# Nanobody replacements against a bacterial UVR domain-containing protein

The target was a bacterial UVR domain-containing protein: MESAIVDLREALRERLAIIHNEDSRRDEVKHIARLRAVSEKIDSLQAALPQPIDPRLKHYLERKSYDKALEYLEANCSGAL

Starting nanobody, numbered sequentially along the chain: QVQLQESGGGLVQAGGSLRLSCAASGITFRNNFVAWYRQTPGKQRERIAIILDDGHTDYVDSVKGRFTISRDDAKNTMYLQMNSLIPEDTAVYYCNLIRLTRGGAEYFWGRGTQVTVSS

Predicted complex (target, then binder):
Amino acid sequence: MESAIVDLREALRERLAIIHNEDSRRDEVKHIARLRAVSEKIDSLQAALPQPIDPRLKHYLERKSYDKALEYLEANCSGAL
Amino acid sequence: QVQLQESGGGLVQAGGSLRLSCAASGITFRNNFVAWYRQTPGKQRERIAIILDDGHTDYVDSVKGRFTISRDDAKNTMYLQMNSLIPEDTAVYYCNLIRLTRGGAEYFWGRGTQVTVSS
């Protein structure tokens, strides 16, 4: 579904933002908690994706190739939402 | 029984290089975060490098460009390549595995390996 795909793209963007946030990294306990929370969100959104899922996207998510998953979503879902 | 075993520490002259290894048993690195920490006497243990379950890495500024963390999930081993070492890098280095759980995280530690950089 369009909403689930948009939410997944945003969660993947959020994960990258947390990874690269210097202020977040200063407090290691909070940093790990933020990464855990977004990882749980990504797992939930992945499980909620409407079938059928594009095999490339499915493969990227199963392998935790999140950069490739995000690149796919940016290129293939940007206009459709 | 979870065990993390560091190796590769020792004495090295400034400007030199060392490669640390950490092998795990009783737990796998795959799907977990893995990090290197270091501690000097009188200071708090500092995370200096982390590699996430998807391979993204991050470093503190003091080691960025000089140290490289990597993982080999097939061998259940991770590494820290340390180049251009300076005396301020002298510390006990710890392997750390962070296993995300529902509602929390579990931290597993190695016993540490001493790195001493002489001027």
């Amino acid at each position: 579904m369009e909403s689930a795909i948009v939410d997944l793209r945003e969660a993947l963007r959020e994960r990258l933002a947390i990874i690269h946030n210097e202020d977040s990294r200063r407090d290691e306990v909070k940093h790990i908690a933020r990464l855990r929370a977004v990882s749980e969100k990504i797992d939930s959104l992945q499980a909620a994706l409407p079938q059928p899922i594009d095999p490339r996207l499915k493969h990227y998510l199963e392998r935790k190739s999140y950069d490739k998953a995000l690149e796919y979503l940016e290129a293939n879902c940007s206009g459709a939402l | 029984q979870v065990q993390l075993q560091e190796s590769g520490g020792g004495l090295v002259q400034a400007g030199g290089s060392l490669r640390l290894s950490c092998a795990a048993s009783g737990i796998t690195f795959r799907n977990n975060f893995v990090a290197w920490y270091r501690q000097t006497p009188g200071k708090q243990r500092e995370r200096i490098a982390i590699i996430l379950d998807d391979g993204h890495t991050d470093y503190v500024d003091s080691v960025k460009g000089r140290f490289t963390i990597s993982r080999d999930d097939a061998k259940n081993t991770m590494y820290l390549q340390m180049n251009s070492l300076i005396p301020e890098d002298t510390a006990v280095y710890y392997c750390n595995l962070i296993r995300l759980t529902r509602g929390g995280a579990e931290y597993f530690w190695g016993r540490g390996t001493q790195v001493t950089v002489s001027s």

All structures and outcomes here were computed, and none was measured in an experiment.

## The CDRs facing target I32, L35 and R36

Trial 1 made the replacements F33L/Y107M in the starting nanobody, the first baseline. F33 in CDR1 rested on target I32 and L35, while Y107 in CDR3 grazed target E28 and I32. The variant ranked lower, and the model could not place it reliably. Leucine may cover this hydrophobic patch less well than a ring, though Y107M could also have contributed.

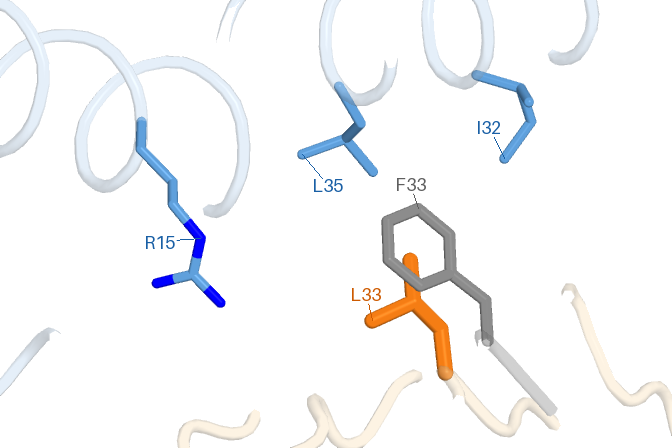
F33L beside target R15, I32 and L35, with the old side chain gray, the new one orange and target residues blue. In every panel, a dashed line is a polar contact in that particular model; the description keeps to bonds found in a majority of the models.

Trial 2 tried F33D/L100E, changing the same ring and the CDR3 leucine that lay against target R36. The pair was predicted to destabilize the complex, and no dependable pose emerged. Despite the nearby arginine, putting a carboxylate against target I32 and L35 probably carried a desolvation cost.

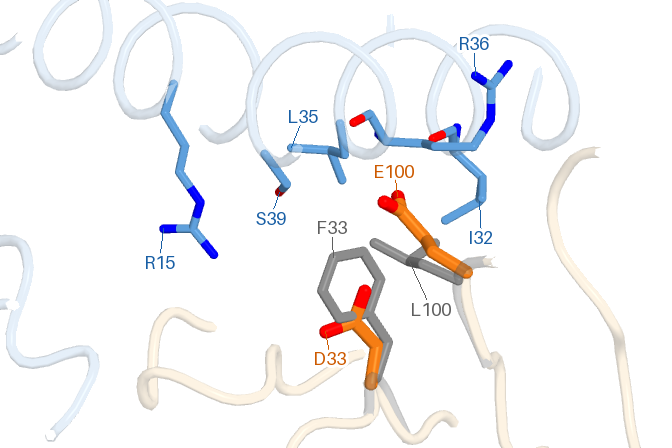
F33D/L100E laid onto the baseline pose, with target R15, I32, L35, R36 and S39.

Trial 3 combined T57I/L100F. T57 in CDR2 had no consistent target contact, and L100 touched only target R36. This variant ranked far higher and became the baseline. I57 still had no steady partner, but F100 spread across target I32, L35, R36 and S39. That wider coverage of the helix was the likelier explanation, although this trial did not separate the replacements.

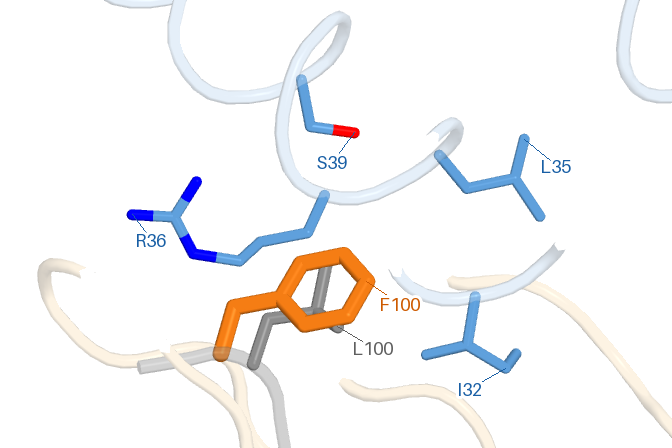
L100F with target I32, L35, R36 and S39.

## CDR2 at target I19 and D67

Trial 4 tested H56N alone. This CDR2 histidine sat against target I19 and D67 and hydrogen-bonded to the latter. By the model, the variant was far less likely to bind, and its position on the target was uncertain. Asparagine can also donate a hydrogen bond, so histidine's reach and ring surface probably mattered too.

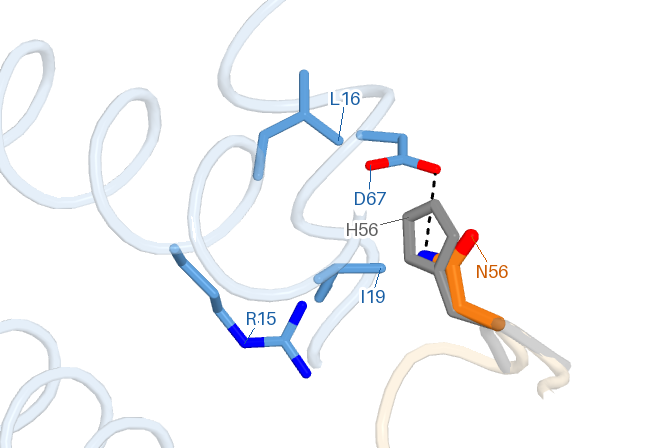
H56N with target R15, L16, I19 and D67.

## The edges near target R36 and R63

Trial 5 reversed a CDR3 charge with R102D, where the arginine had no lasting target contact. The replacement was computed to be unfavorable. D102 only brushed target R36. Elsewhere, binder D53 lost its salt bridge to target K64, H56 its packing on target D67, and F100 its contact with target S39. A shift across the interface may have outweighed any new attraction.

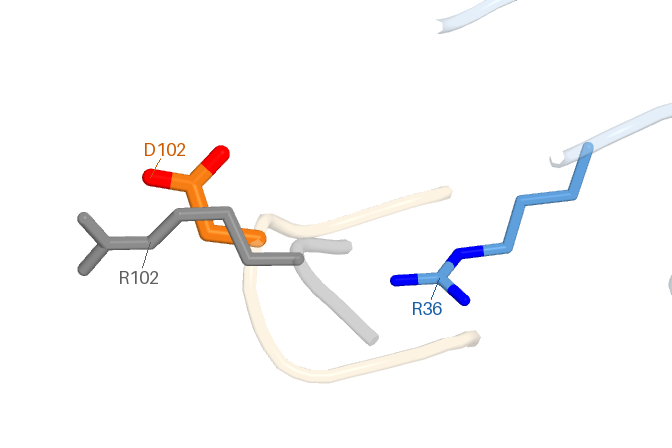
R102D with target R36.

Trial 6 introduced R30W/A105T. R30 in CDR1 sat near another positive charge, target R63, while A105 in CDR3 had no regular partner. The pair was predicted to boost binding and was carried forward. W30 lightly touched target R63, as T105 did target I32 and R36. Relief of charge repulsion was a plausible reason, but either replacement could have supplied the gain.

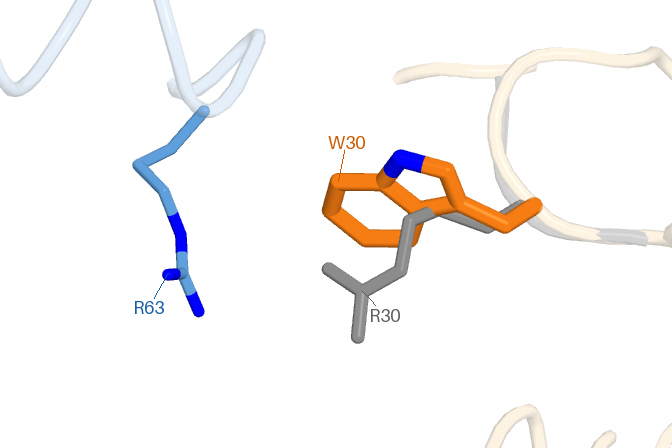
R30W with target R63.

## Along the CDR2 hairpin

Trial 7 made D54E/H56F. D54 formed a salt bridge with target R15 and leaned on target K64 and Y66, while H56 touched target I19 and hydrogen-bonded to target D67. The variant ranked far lower. E54 traded its salt bridge for a hydrogen bond to target S65, and F56 settled against target I19, H20 and R25. Binder D53 also lost target K64, and L52 lost target L35, suggesting that the hairpin had slipped out of position.

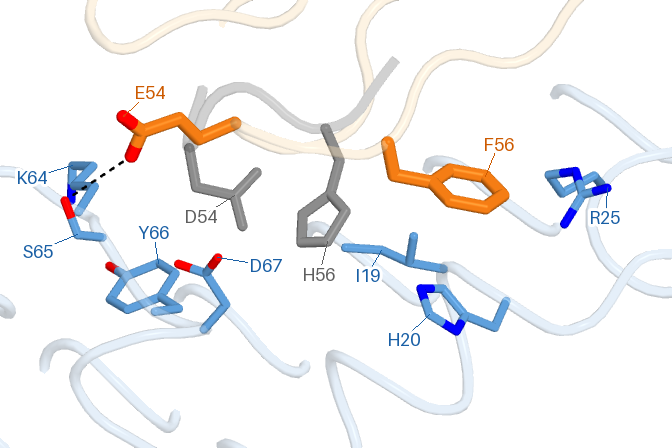
D54E/H56F with target I19, H20, R25, K64, S65, Y66 and D67.

Trial 8, H56F/G104Y, changed that histidine again, along with a CDR3 glycine whose backbone hydrogen-bonded to target R36. It was predicted to diminish binding. F56 met target I19 and H20 but could not hydrogen-bond to target D67, and Y104 only skimmed target R36 and E40. Binder T101 lost its backbone bond to target R36, though binder G103 and T105 gained hydrogen bonds. Together with H56N, this suggested that position 56 needed both a ring and a polar group, but G104Y's share remained unknown.

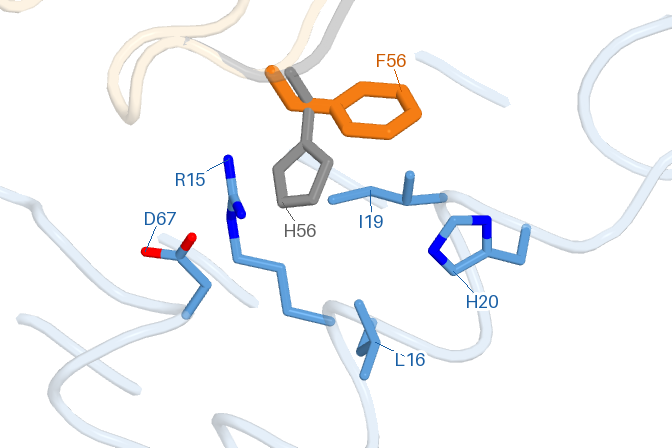
H56F with target R15, L16, I19, H20 and D67.

Trial 9 tested L52E/I98T. L52 in CDR2 nestled against target I19 and L35, and I98 in CDR3 against target I32. The combination was computed to be highly unfavorable and gave no trustworthy pose. Both replacements brought polar groups to hydrophobic partners, which probably offered little in exchange for displaced water.

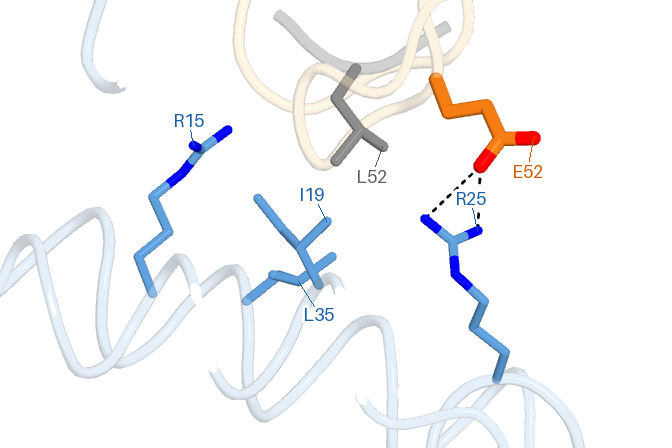
L52E with target R15, I19, R25 and L35.

Trial 10 paired I50D/G104Y. I50 in CDR2 made glancing contact with target I32, and G104 had its backbone bond to target R36. The model found this variant much less likely to bind and did not settle on an arrangement. A charge near the hydrophobic patch, lost glycine flexibility, or both could have been responsible.

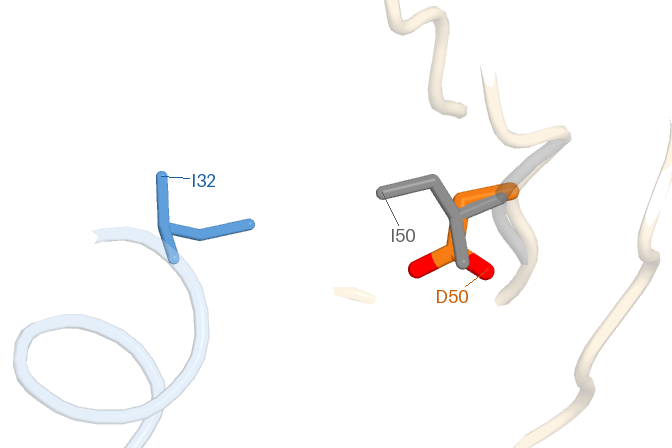
I50D superimposed on the baseline pose, with target I32.

Trial 11 replaced adjacent acids through D53Y/D54G. D53 had salt bridges to target R15 and K64, and D54 also paired with target R15. The change was predicted to destabilize the complex greatly. No new contacts could be assigned, but removing both negative charges facing this basic patch was a likely cause.

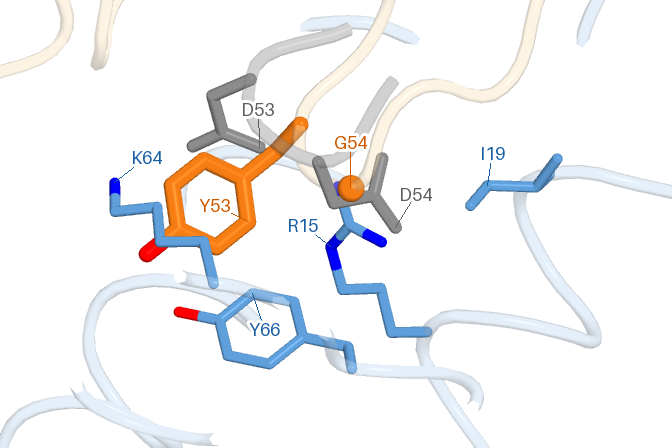
D53Y/D54G laid onto the baseline pose, with target R15, I19, K64 and Y66.

## CDR3 and the target's basic residues

Trial 12 restored the original leucine with F100L, removing the ring that covered target I32, L35, R36 and S39. It ranked lower. L100 reached only target R36, and binder T101 and G104 lost their backbone bonds to that arginine, although G103 gained one to target E40. This isolated a predicted benefit of phenylalanine, which seemed both to cover the helix and to position the loop.

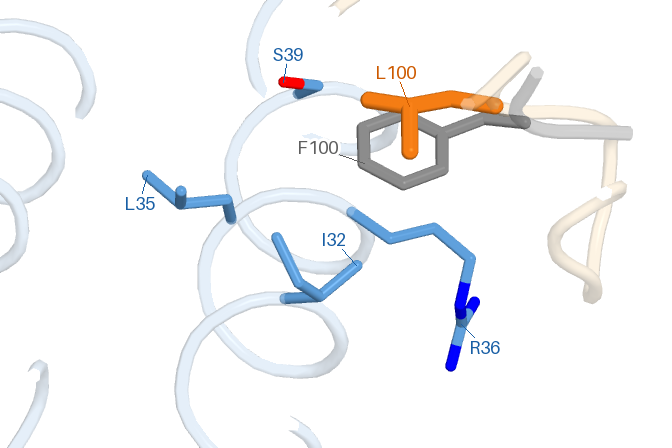
F100L with target I32, L35, R36 and S39.

Trial 13 made D53H/I98L, altering the acid paired with target R15 and K64 and the isoleucine on target I32. Binding was predicted to diminish sharply, with no reliable pose. Mostly neutral histidine would be a poor salt-bridge partner for those residues, consistent with trial 11, though leucine's different branching might also have mattered.

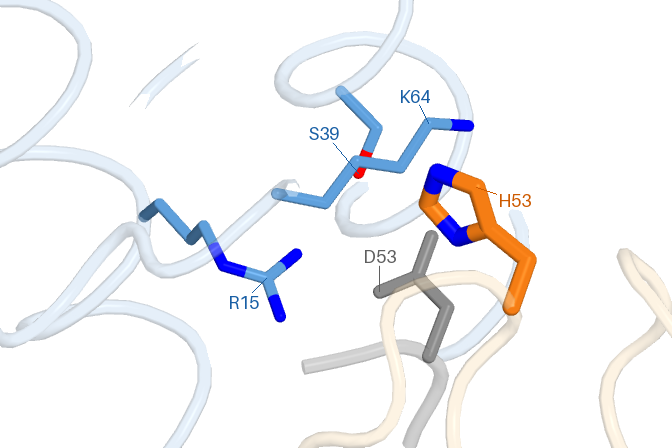
D53H with target R15, S39 and K64.

Trial 14 tried G103R at a CDR3 position that scarcely reached target R36. The ranking was essentially unchanged, and the baseline kept its glycine. R103 made the same marginal contact, so its side chain may have stayed largely in solvent.

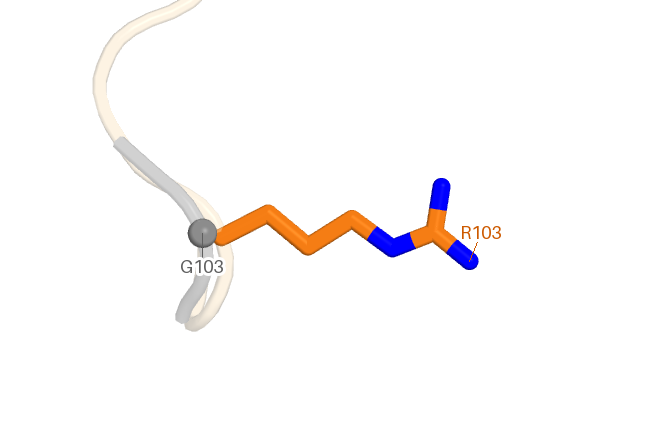
G103R, with no target residue near enough to draw.

## CDR1 beside target K64

Trial 15 used N31G to remove a CDR1 side chain that rested on target K64. This was computed to be favorable and gave a new baseline. G31 hardly touched the lysine, so the contacts did not explain the gain. Glycine may have allowed a more comfortable backbone conformation.

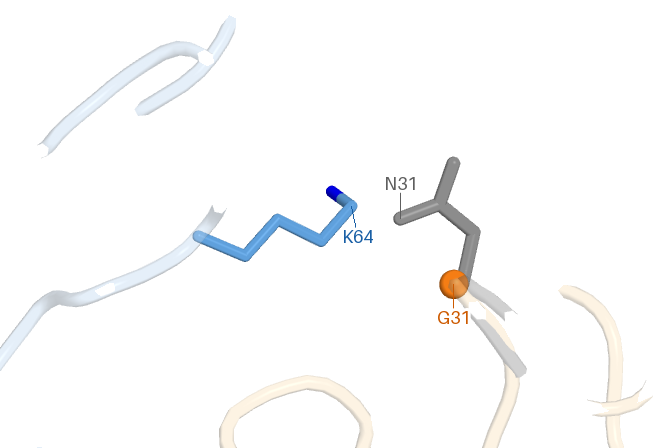
N31G with target K64.

## CDR2 and CDR3 at target R25 and R36

Trial 16 combined L52G/D58Y in CDR2. L52 lay on target I19 and L35, and D58 formed a salt bridge with target R25. The variant ranked far below the baseline and could not be placed with confidence. It presumably gave up both hydrophobic packing and a charge pair, whose separate costs were unknown.

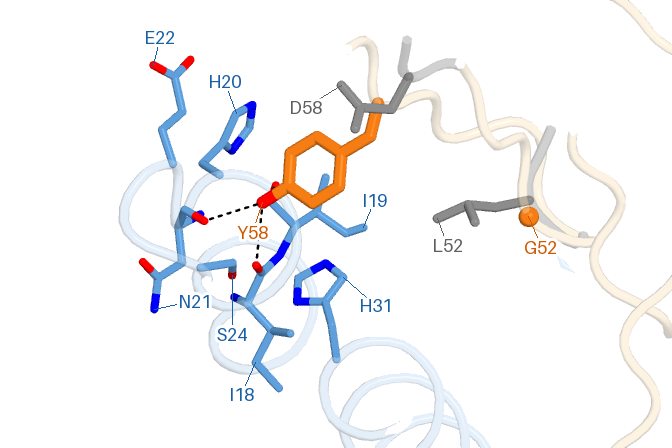
L52G/D58Y with target I18, I19, H20, N21, E22, S24 and H31.

Trial 17 made G103F/T105L in CDR3, where both residues grazed target R36 and T105 also grazed target I32. The pair was predicted to destabilize the complex severely. F103 remained peripheral, while L105 pressed against target I32 and R36, and binder G104 lost its backbone bond to that arginine. The added bulk may have disturbed the loop more than the extra packing could repay.

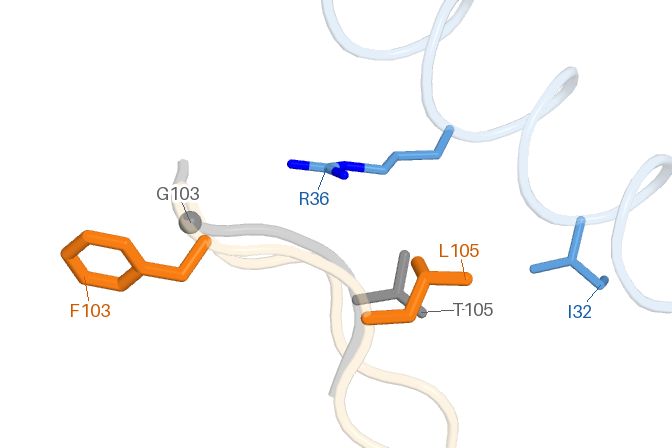
G103F/T105L with target I32 and R36.

## The interface as a whole

The best design came from trial 15, carried R30W/N31G/T57I/L100F/A105T, and ranked far higher than the start, with a confidently predicted interface.

Its sequence was: QVQLQESGGGLVQAGGSLRLSCAASGITFWGNFVAWYRQTPGKQRERIAIILDDGHIDYVDSVKGRFTISRDDAKNTMYLQMNSLIPEDTAVYYCNLIRFTRGGTEYFWGRGTQVTVSS

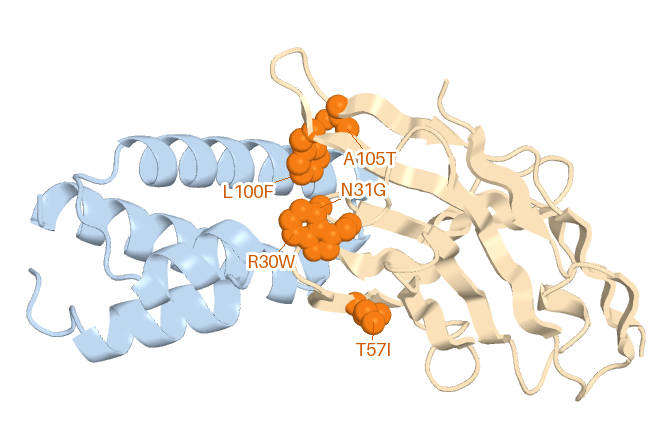
The final complex, with the target pale blue, the binder pale orange and side chains that differ from the start as orange spheres.

The predictions favored hydrophobic cover for target I19, I32 and L35, supplied by aromatic F33 and F100 and aliphatic L52 and I98 on the binder. Around that patch, they favored acidic D53 and D54 facing target R15, with D53 also reaching target K64, D58 facing target R25, and histidine at 56 bonding to target D67. Single replacements supported F100 and H56, while the others were inferred from contacts and paired changes. Framework Y37 hydrogen-bonded to target E28 but was never varied.

At the edges, the preferred binder had an uncharged W30 beside target R63, glycine at 31, and a CDR3 backbone able to hydrogen-bond to target R36 through positions 101, 102 and 104. The predictions argued against putting charges on the hydrophobic patch, removing the CDR2 acids, or adding CDR3 bulk at the expense of those backbone bonds.